User: An exposed tryptophan stands out on one strand of this head-tail adaptor protein, and an antibody Fv is modelled against it. What makes such a design better?

The target: MIISRLNNRITFFSLAPSVNDDGVPIENVRTDEYSCWAEIAKSTNKEFKEVTKETTDFYIRYRQNKLVDQIWKIDFDGRIYEIVQVEEDFLNHDLTKIKGVLVK

The starting antibody: VH: EVQLVESGGGVVQPGRSLRLSCAASGFTFSDYMMHWVRQAPGKGPEWVAVIASNGKNSHSADSVKGRFTISRDNSFNTLYLQMNSLGPEDTAVYYCAREDYSETLRDSGLLLGFWGQGTLVTVSS VL: QSVLTQPPSVSGAPGQRVTISCTGSSSVNLADNYVHWYQQLPGRAPKLLIFDDNKRPSGVPDRFSGSKSGTSASLAITGLQTEDEAYYYCQSVDDNIDVAVFGGGTKVTVL

The two are predicted to dock like this:
């Protein structure tokens, strides 16, 4: 019953550069790409070159035709994560594991 | 042996509230996400809301967001729908449904394997 | 403008074959999502008939079959019987928010 642990809702989104009608850069445009249920587990801190960052593991249902793009970001209840690893289960079609680093 | 029994429907005036209940038996209720689905007379089903198995997070259709609240009590094996600010467009048979899962493979589609018999809500002006 | 489009009705004589189509919309690409089918007998709740495009639950006769080609799904009933007179609904999942979406239903009439 691993799927019964998917008790949280998350949204994958992308950011794209944008300009106004005069070609002047403005804030990046967020596009929500996919919202689904997830199990969320915090990981131990890892050292990266200059900064130790908290990592979080997200487990979602594997969907053959809706693969997670590593350039997307995750919004969980207002917390924003950058995706650093995606592990799709192509053999068993079980859970997809996504490792994210909290950035906001 | 899975059974879902809805109750609490009736005839109400626009602007009023109703609370629906769904009694579950024959399975481990706390292992399953649960849904409300409604069916207006002569129409196909319309998904209304879903609640996580632990009851702490939910998601609702835009047509009912802010007016309807799904909840559950896992100790009493009961699913609820609080419906506020009812209008004629909410007239329907309301079903509770259990979302089913494959044990060996993730199902990429949302499967509603078991439905109750429904409870009728009529909003009459 | 239903999310999933089905014909409002089909009919056939006993023993004949009928088919029911189901097509998606801009937010539901049936090529990418499983399709489930439900049978609703008069005065009854919907009951699962076909899941994952073409699989039958235990107890569903093999004269019911599902298929999918491109963005269109189909339910076929062969050897049509009078008890098959019912409404049939297709169901899939929204591409972006992972919620159930249904067709408007098809009434099967046995002549």
């Amino acid at each position: 019953m691993i799927i019964s642990r998917l008790n949280n809702r998350i949204t994958f989104f992308s950011l794209a550069p944008s300009v106004n009608d005069d070609g002047v850069p403005i804030e990046n445009v967020r596009t929500d790409e996919y919202s689904c249920w997830a199990e969320i587990a915090k990981s131990t801190n890892k050292e990266f070159k200059e900064v130790t960052k908290e990592t979080t593991d997200f487990y979602i249902r594997y969907r053959q035709n809706k693969l997670v793009d590593q350039i997307w970001k995750i919004d969980f209840d207002g917390r924003i994560y950058e995706i650093v690893q995606v592990e799709e289960d192509f053999l068993n079609h079980d859970l997809t594991k996504i490792k994210g680093v909290l950035v906001k | 042996e899975v059974q879902l029994v809805e109750s609490g429907g009736g005839v109400v005036q626009p602007g009023r509230s109703l609370r629906l209940s769904c009694a579950a038996s024959g399975f481990t209720f706390s292992d399953y996400m649960m849904h409300w689905v409604r069916q207006a007379p002569g129409k196909g089903p319309e998904w209304v809301a879903v609640i996580a198995s632990n009851g702490k997070n939910s998601h609702s259709a835009d047509s009912v967001k802010g007016r309807f609240t799904i909840s559950r009590d896992n100790s009493f094996n009961t699913l609820y729908l609080q419906m506020n600010s009812l209008g004629p467009e909410d007239t329907a048979v309301y079903y509770c449904a259990r979302e089913d899962y494959s044990e060996t493979l993730r199902d990429s589609g949302l499967l509603l394997g078991f439905w109750g018999q429904g409870t009728l809500v009529t909003v009459s002006s | 403008q239903s999310v999933l489009t089905q014909p409002p009705s089909v009919s056939g004589a006993p023993g004949q074959r009928v088919t029911i189509s189901c097509t998606g919309s801009s937010s539901v690409n049936l090529a990418d999502n499983y399709v489930h089918w439900y049978q609703q007998l008069p005065g009854r709740a919907p009951k699962l008939l076909i899941f994952d495009d073409n699989k039958r639950p235990s107890g569903v006769p093999d004269r019911f079959s599902g298929s999918k080609s491109g963005t269109s799904a189909s339910l076929a009933i062969t050897g049509l019987q009078t008890e098959d007179e019912a409404y049939y609904y297709c169901q899939s999942v929204d591409d972006n928010i992972d919620v159930a979406v249904f067709g408007g239903g098809t009434k099967v009439t046995v002549l």

Advisor: That tryptophan is Trp37, flanked in the site by Asn7, Arg9, Arg61 and Arg63. Every structure and outcome here is a computed prediction, judged where the proteins meet, and none is measured. Numbering runs sequentially along each chain. Antibody residues are marked heavy-chain or light-chain, and all others belong to the target. Each candidate is compared with the baseline, the best design so far.

User: What happens with heavy-chain Ser53 to Gly and Leu105 to Asp?

Advisor: The predicted effect is negative. Heavy-chain Ser53, in CDR-H2, hydrogen-bonds to Asn7 and the Ser4 backbone, whereas glycine only grazes Asn7. Heavy-chain 105, in CDR-H3, just brushes His93 either way. The lost bonds are the likelier cause, though the edits are not separated.

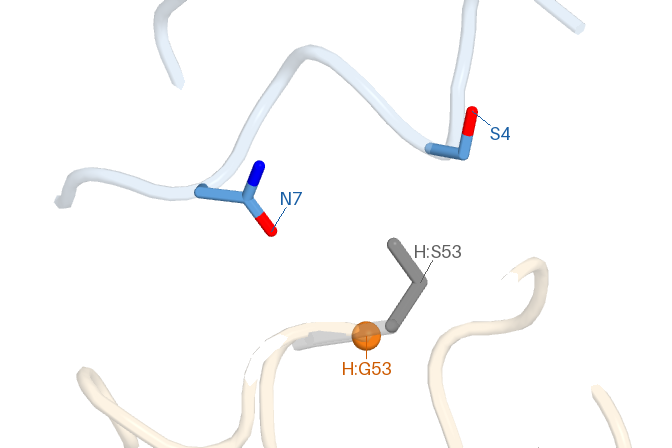
Heavy-chain Ser53 to Gly near Ser4 and Asn7, with the old side chain gray, the new orange and target residues blue. These views use one predicted model apiece and draw its polar contacts as dashes; the description keeps to bonds found in a majority of the models.

User: And heavy-chain Gly109 to Tyr?

Advisor: It scores about level with the baseline. The CDR-H3 glycine hardly reaches Arg61, while tyrosine lies against Arg61 and Arg63. The backbones of heavy-chain Arg106 and Ser108 also bond to Arg61, but heavy-chain Ser108 leaves Arg63. The added contacts bring no clear gain, so the edit is not kept.

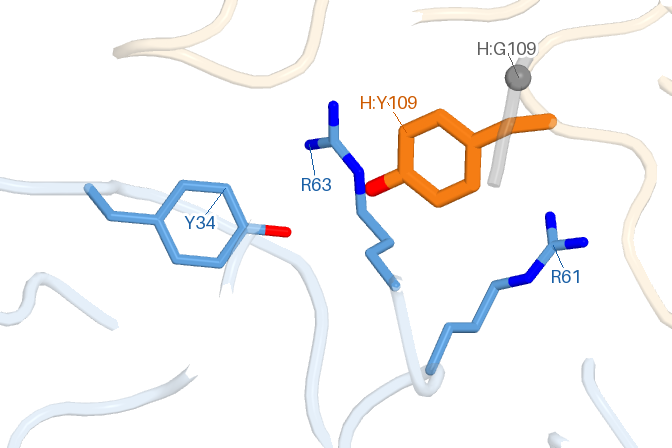
Heavy-chain Gly109 to Tyr, with Tyr34, Arg61 and Arg63.

User: What about heavy-chain Asn57 to Arg?

Advisor: The modelled interaction is essentially unchanged, and the baseline stays. Both residues pack against Asn7 and Trp37. Arginine reaches Phe76, bonds to Asn8 and forms a salt bridge with Asp77, but gives up asparagine's bond to the Asn7 backbone, which may offset those gains.

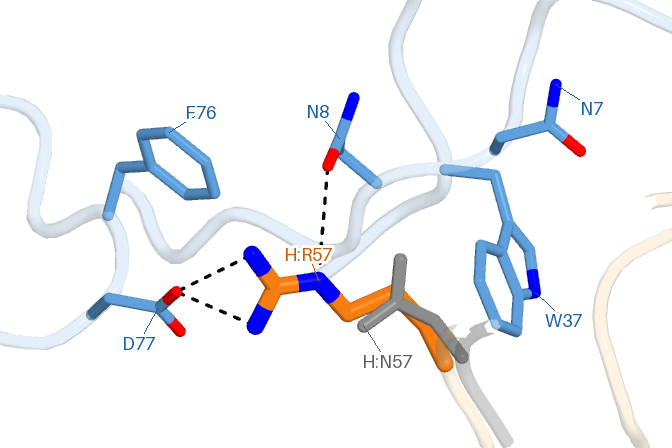
Heavy-chain Asn57 to Arg, with Asn7, Asn8, Trp37, Phe76 and Asp77.

User: Suppose heavy-chain Gly109 to Tyr comes with light-chain Asp32 to Asn?

Advisor: This candidate outperforms the baseline in silico, and both edits carry forward. The tyrosine again covers Arg61 and Arg63. Light-chain 32, in CDR-L1, rests on Asn65 with or without its charge. Since tyrosine alone is neutral, the asparagine appears to matter in this pairing, although its own contacts don't show why.

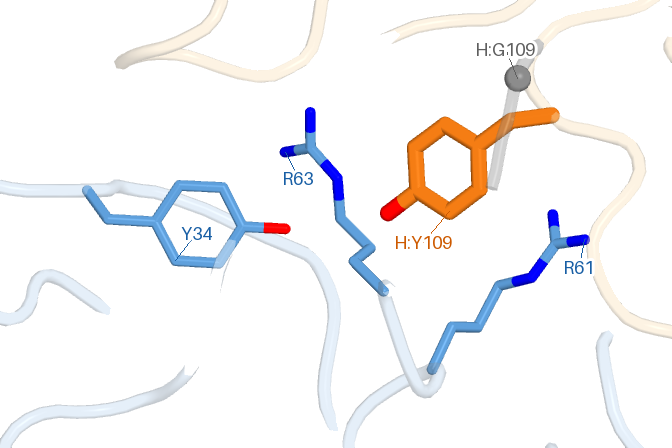
Heavy-chain Gly109 to Tyr, shown with Tyr34, Arg61 and Arg63.

User: How does heavy-chain Asp107 to Leu fare?

Advisor: The predicted effect is neutral, so the aspartate stays. It only skims Arg61 and His93, and leucine finds no lasting partner. Neighbouring CDR-H3 backbone bonds to Arg61 disappear without an evident cost.

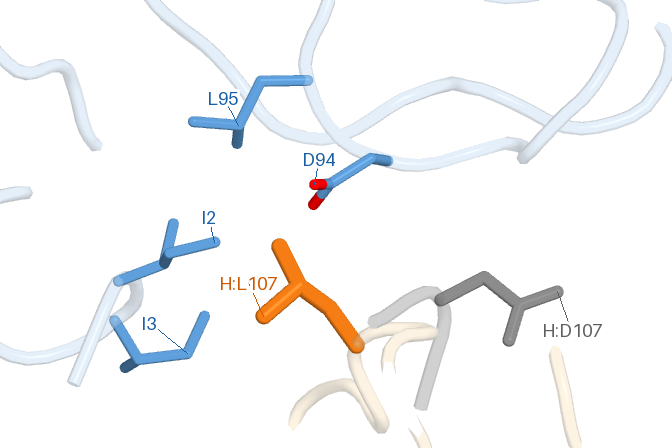
Heavy-chain Asp107 to Leu, the old binder overlaid on the new pose, with Ile2, Ile3, Asp94 and Leu95.

User: And heavy-chain Ser53 to Ile with light-chain Asp95 to Thr?

Advisor: The pair is predicted to destabilize the complex. Isoleucine still touches Ser4 but has no hydroxyl, and the bonds to Ser4 and Asn7 vanish. In CDR-L3, threonine loses the backbone bond that light-chain Asp95 makes to Lys66. Either loss could be responsible.

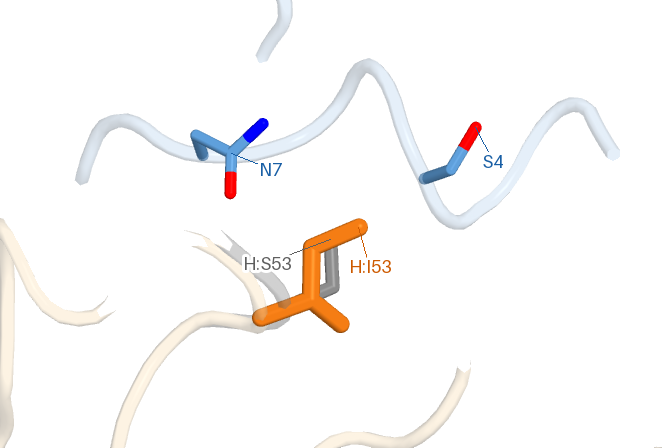
Heavy-chain Ser53 to Ile, with Ser4 and Asn7.

User: What does light-chain Ile97 to Asp do?

Advisor: The modelled interaction gets stronger, making this the new baseline. Isoleucine bonds to Arg9 only through its backbone, whereas aspartate forms a salt bridge with it. Light-chain Asp98 switches its own salt bridge from Arg63 to Arg9, and heavy-chain Asp107 gains a bond to His93. Matching Arg9's positive charge probably drives the gain.

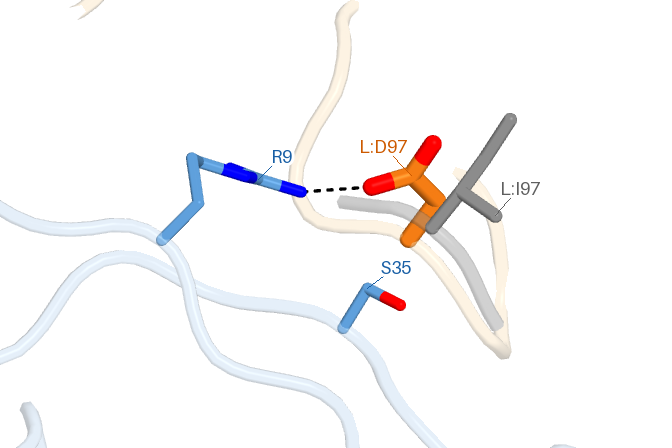
Light-chain Ile97 to Asp, with Arg9 and Ser35.

User: What about heavy-chain Ser108 to Glu with light-chain Asp95 to Val?

Advisor: That candidate scores far below the baseline. Glutamate forms a salt bridge with Arg63 in place of serine's backbone bond to Arg61. Valine bonds to Arg63 through its backbone, where aspartate makes only glancing contact. Heavy-chain Asp107 loses His93 and heavy-chain Met33 loses Leu6, so the new contacts may come at the expense of the wider fit.

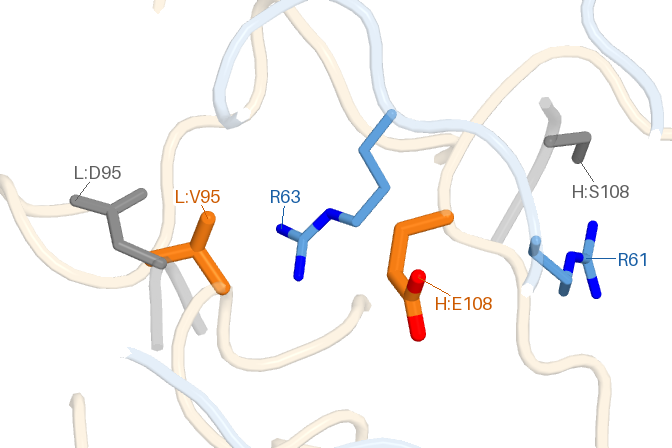
Light-chain Asp95 to Val and heavy-chain Ser108 to Glu, with Arg61 and Arg63.

User: And heavy-chain Asn54 to Ser with light-chain Asp95 to Tyr?

Advisor: The predicted effect is strongly negative. Serine keeps asparagine's contacts with Asn7 and adds a hydrogen bond, while tyrosine reaches Lys66 and the Asn65 backbone. However, light-chain Asp98 loses its links to Arg9 and Ser35 and pairs with Arg63 again. That rearrangement may be the cost, but neither edit can be singled out.

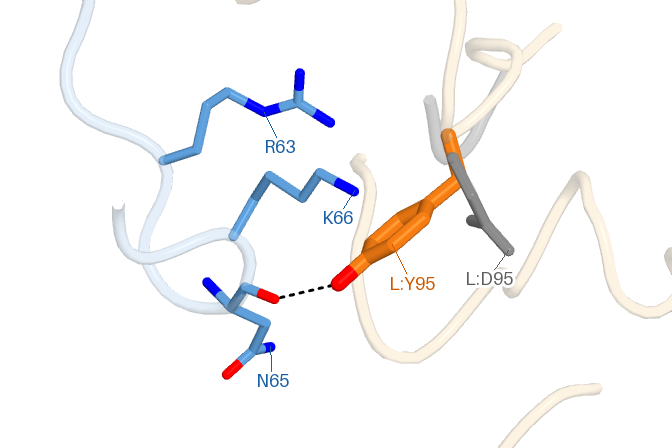
Light-chain Asp95 to Tyr, with Arg63, Asn65 and Lys66.

User: How about light-chain Asp98 to Thr?

Advisor: It underperforms in silico. The aspartate pairs with Arg9, packs against Cys36 and bonds to the backbones of Ser35 and Trp37. Threonine bonds only to Arg63 and the Ser35 backbone, suggesting that a hydroxyl cannot replace the carboxylate here.

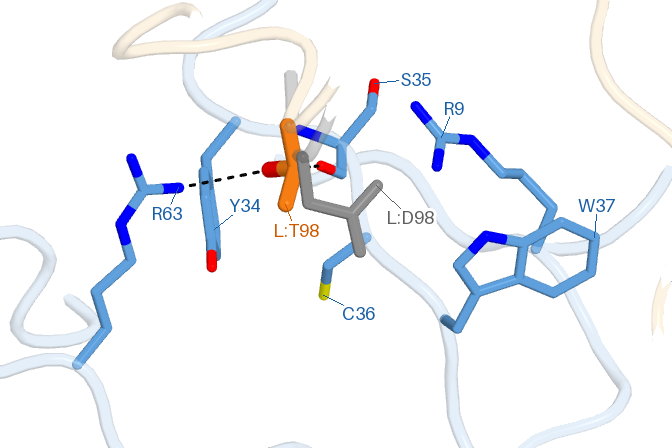
Light-chain Asp98 to Thr, with Arg9, Ser35, Cys36, Trp37 and Arg63.

User: What happens with heavy-chain Ala52 to Leu and Ser58 to Arg?

Advisor: The candidate falls far below the baseline, with no reliable binding arrangement predicted. The alanine sits against Asn7 and Trp37, while the serine just grazes Arg9 and Trp37. Larger side chains may crowd this spot, but no new contacts can be trusted to confirm it.

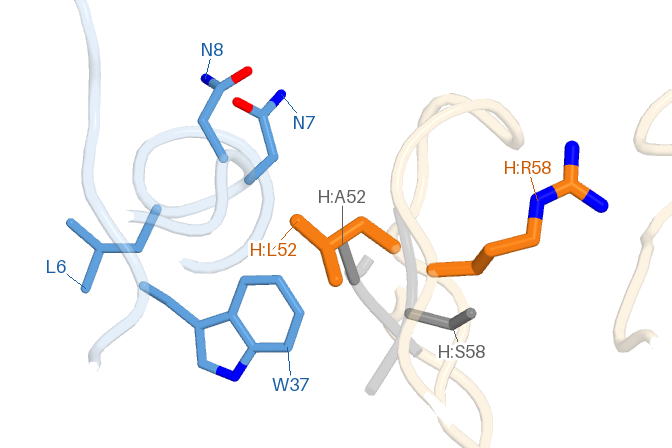
Heavy-chain Ala52 to Leu and Ser58 to Arg, with Leu6, Asn7, Asn8 and Trp37.

User: And heavy-chain Asn57 to Asp with light-chain Asp95 to Tyr?

Advisor: The modelled interaction gets weaker. Aspartate stays on Trp37 but trades bonds to Asn7 and Asn8 for one to the Arg9 backbone. Tyrosine leans on Lys66, and light-chain Asp98 again loses Arg9 and Ser35. Both candidates carrying this tyrosine share that disruption, which casts suspicion on it without isolating it.

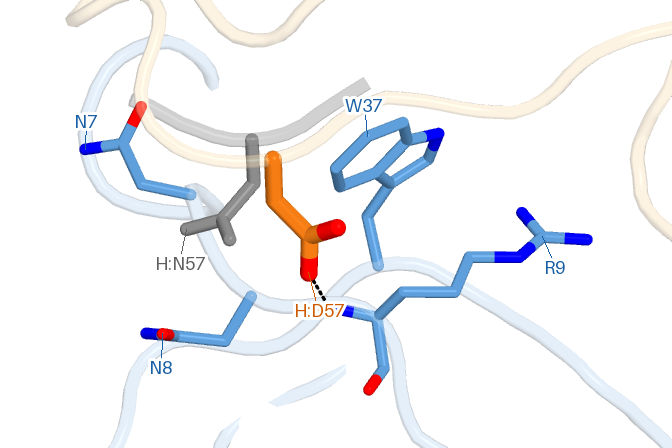
Heavy-chain Asn57 to Asp, with Asn7, Asn8, Arg9 and Trp37.

User: What about heavy-chain Asn54 to His with light-chain Asp98 to Phe?

Advisor: Together they are predicted to destabilize the complex severely. Histidine touches Asn7 but lacks asparagine's backbone bond to it. Phenylalanine keeps Ser35 and Cys36 while losing the Arg9 salt bridge and the bond to Trp37. Both edits remove polar contacts, so both may contribute.

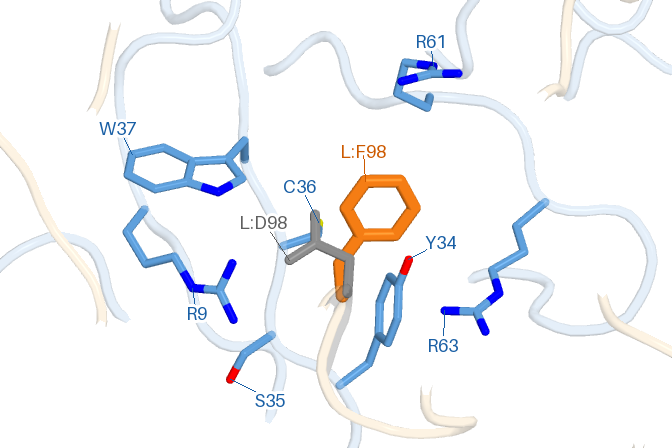
Light-chain Asp98 to Phe, with Arg9, Ser35, Cys36, Trp37 and Arg63.

User: And light-chain Asp98 to Arg?

Advisor: In silico it underperforms by a wide margin. Arginine keeps the Cys36 contact, loses aspartate's links to Arg9, Ser35 and Trp37, and puts a positive charge beside Arg63. Repulsion plausibly explains why it costs more than threonine.

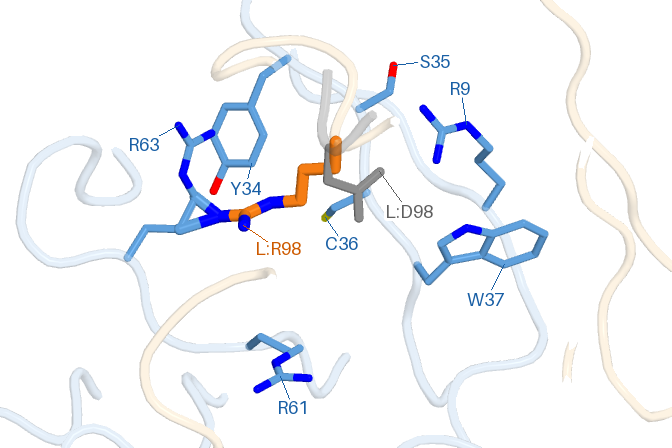
Light-chain Asp98 to Arg, with Arg9, Ser35, Cys36, Trp37 and Arg63.

User: How do heavy-chain Ala52 to Pro and light-chain Asp94 to Glu fare?

Advisor: They are predicted to stabilize the complex, and both join the baseline. Proline packs against Asn7 and Trp37 as alanine does, and glutamate keeps aspartate's backbone bond to Arg63. Nearby, heavy-chain His59 gains Trp37 and the light-chain Asp97 backbone bonds to Arg63. Proline might steady its loop, but the credit belongs to the pair.

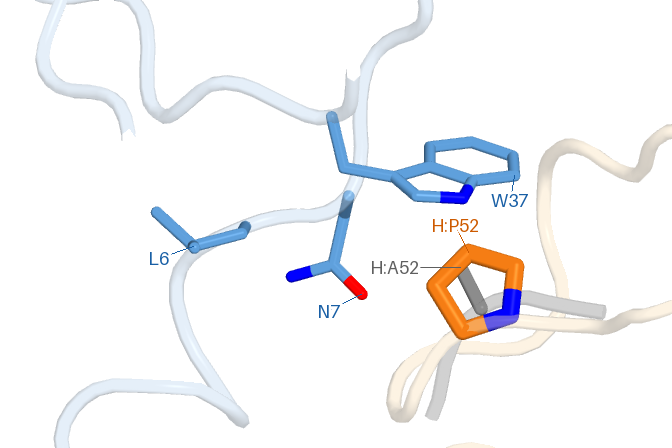
Heavy-chain Ala52 to Pro, with Leu6, Asn7 and Trp37.

User: What about heavy-chain Tyr109 to Gly?

Advisor: It scores below the baseline, so tyrosine stays. Here the ring packs along Arg61, Tyr62 and Arg63, and the residue bonds to the backbones of the first two. Glycine scarcely meets Arg61. Tyrosine thus helps in this setting despite being neutral in the starting design.

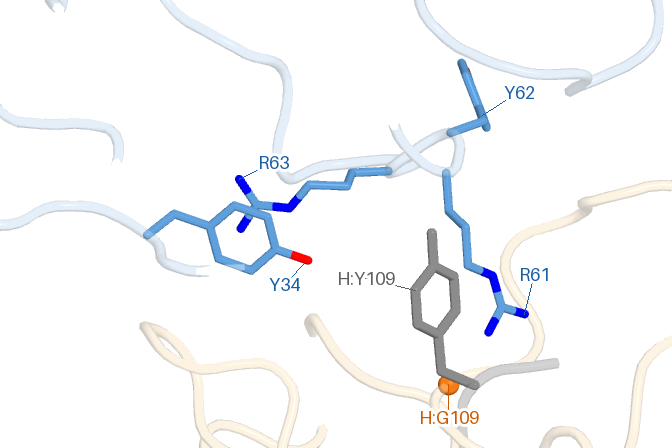
Heavy-chain Tyr109 to Gly, with Tyr34, Arg61, Tyr62 and Arg63.

User: Which design comes out best, and what does this target want?

Advisor: The best carries heavy-chain Ala52 to Pro and Gly109 to Tyr, plus light-chain Asp32 to Asn, Asp94 to Glu and Ile97 to Asp. It scores far above the start, with a confidently predicted interface.

Its sequence: VH: EVQLVESGGGVVQPGRSLRLSCAASGFTFSDYMMHWVRQAPGKGPEWVAVIPSNGKNSHSADSVKGRFTISRDNSFNTLYLQMNSLGPEDTAVYYCAREDYSETLRDSYLLLGFWGQGTLVTVSS VL: QSVLTQPPSVSGAPGQRVTISCTGSSSVNLANNYVHWYQQLPGRAPKLLIFDDNKRPSGVPDRFSGSKSGTSASLAITGLQTEDEAYYYCQSVEDNDDVAVFGGGTKVTVL

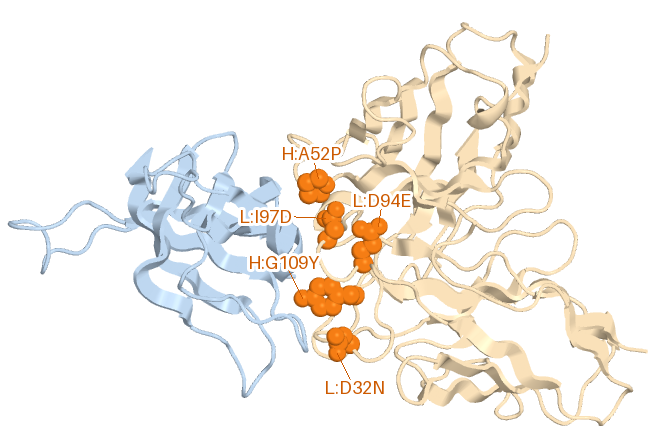
The final complex, target pale blue and antibody pale orange, with changed side chains as orange spheres.

The predictions favor close packing around Trp37 from heavy-chain Met33, Val50, His59 and a compact residue such as Pro52, with small hydrogen-bonding residues at heavy-chain 53 and 54 facing Asn7. On the basic patch, they favor aspartates at light-chain 97 and 98 near Arg9 and Ser35, heavy-chain Glu99 paired with Arg61, and heavy-chain Tyr109 along Arg61 to Arg63, in combination with light-chain Asn32.

They disfavor replacing light-chain Asp98, especially with a positive charge. Less certainly, because those edits come in pairs, they disfavor replacing light-chain Asp95 or heavy-chain Ser53 or Asn54, and adding bulk at heavy-chain 52 and 58 together. Extra salt bridges are no guarantee: the predicted gain comes from pairing with Arg9, while candidates adding one to Asp77 or Arg63 show none.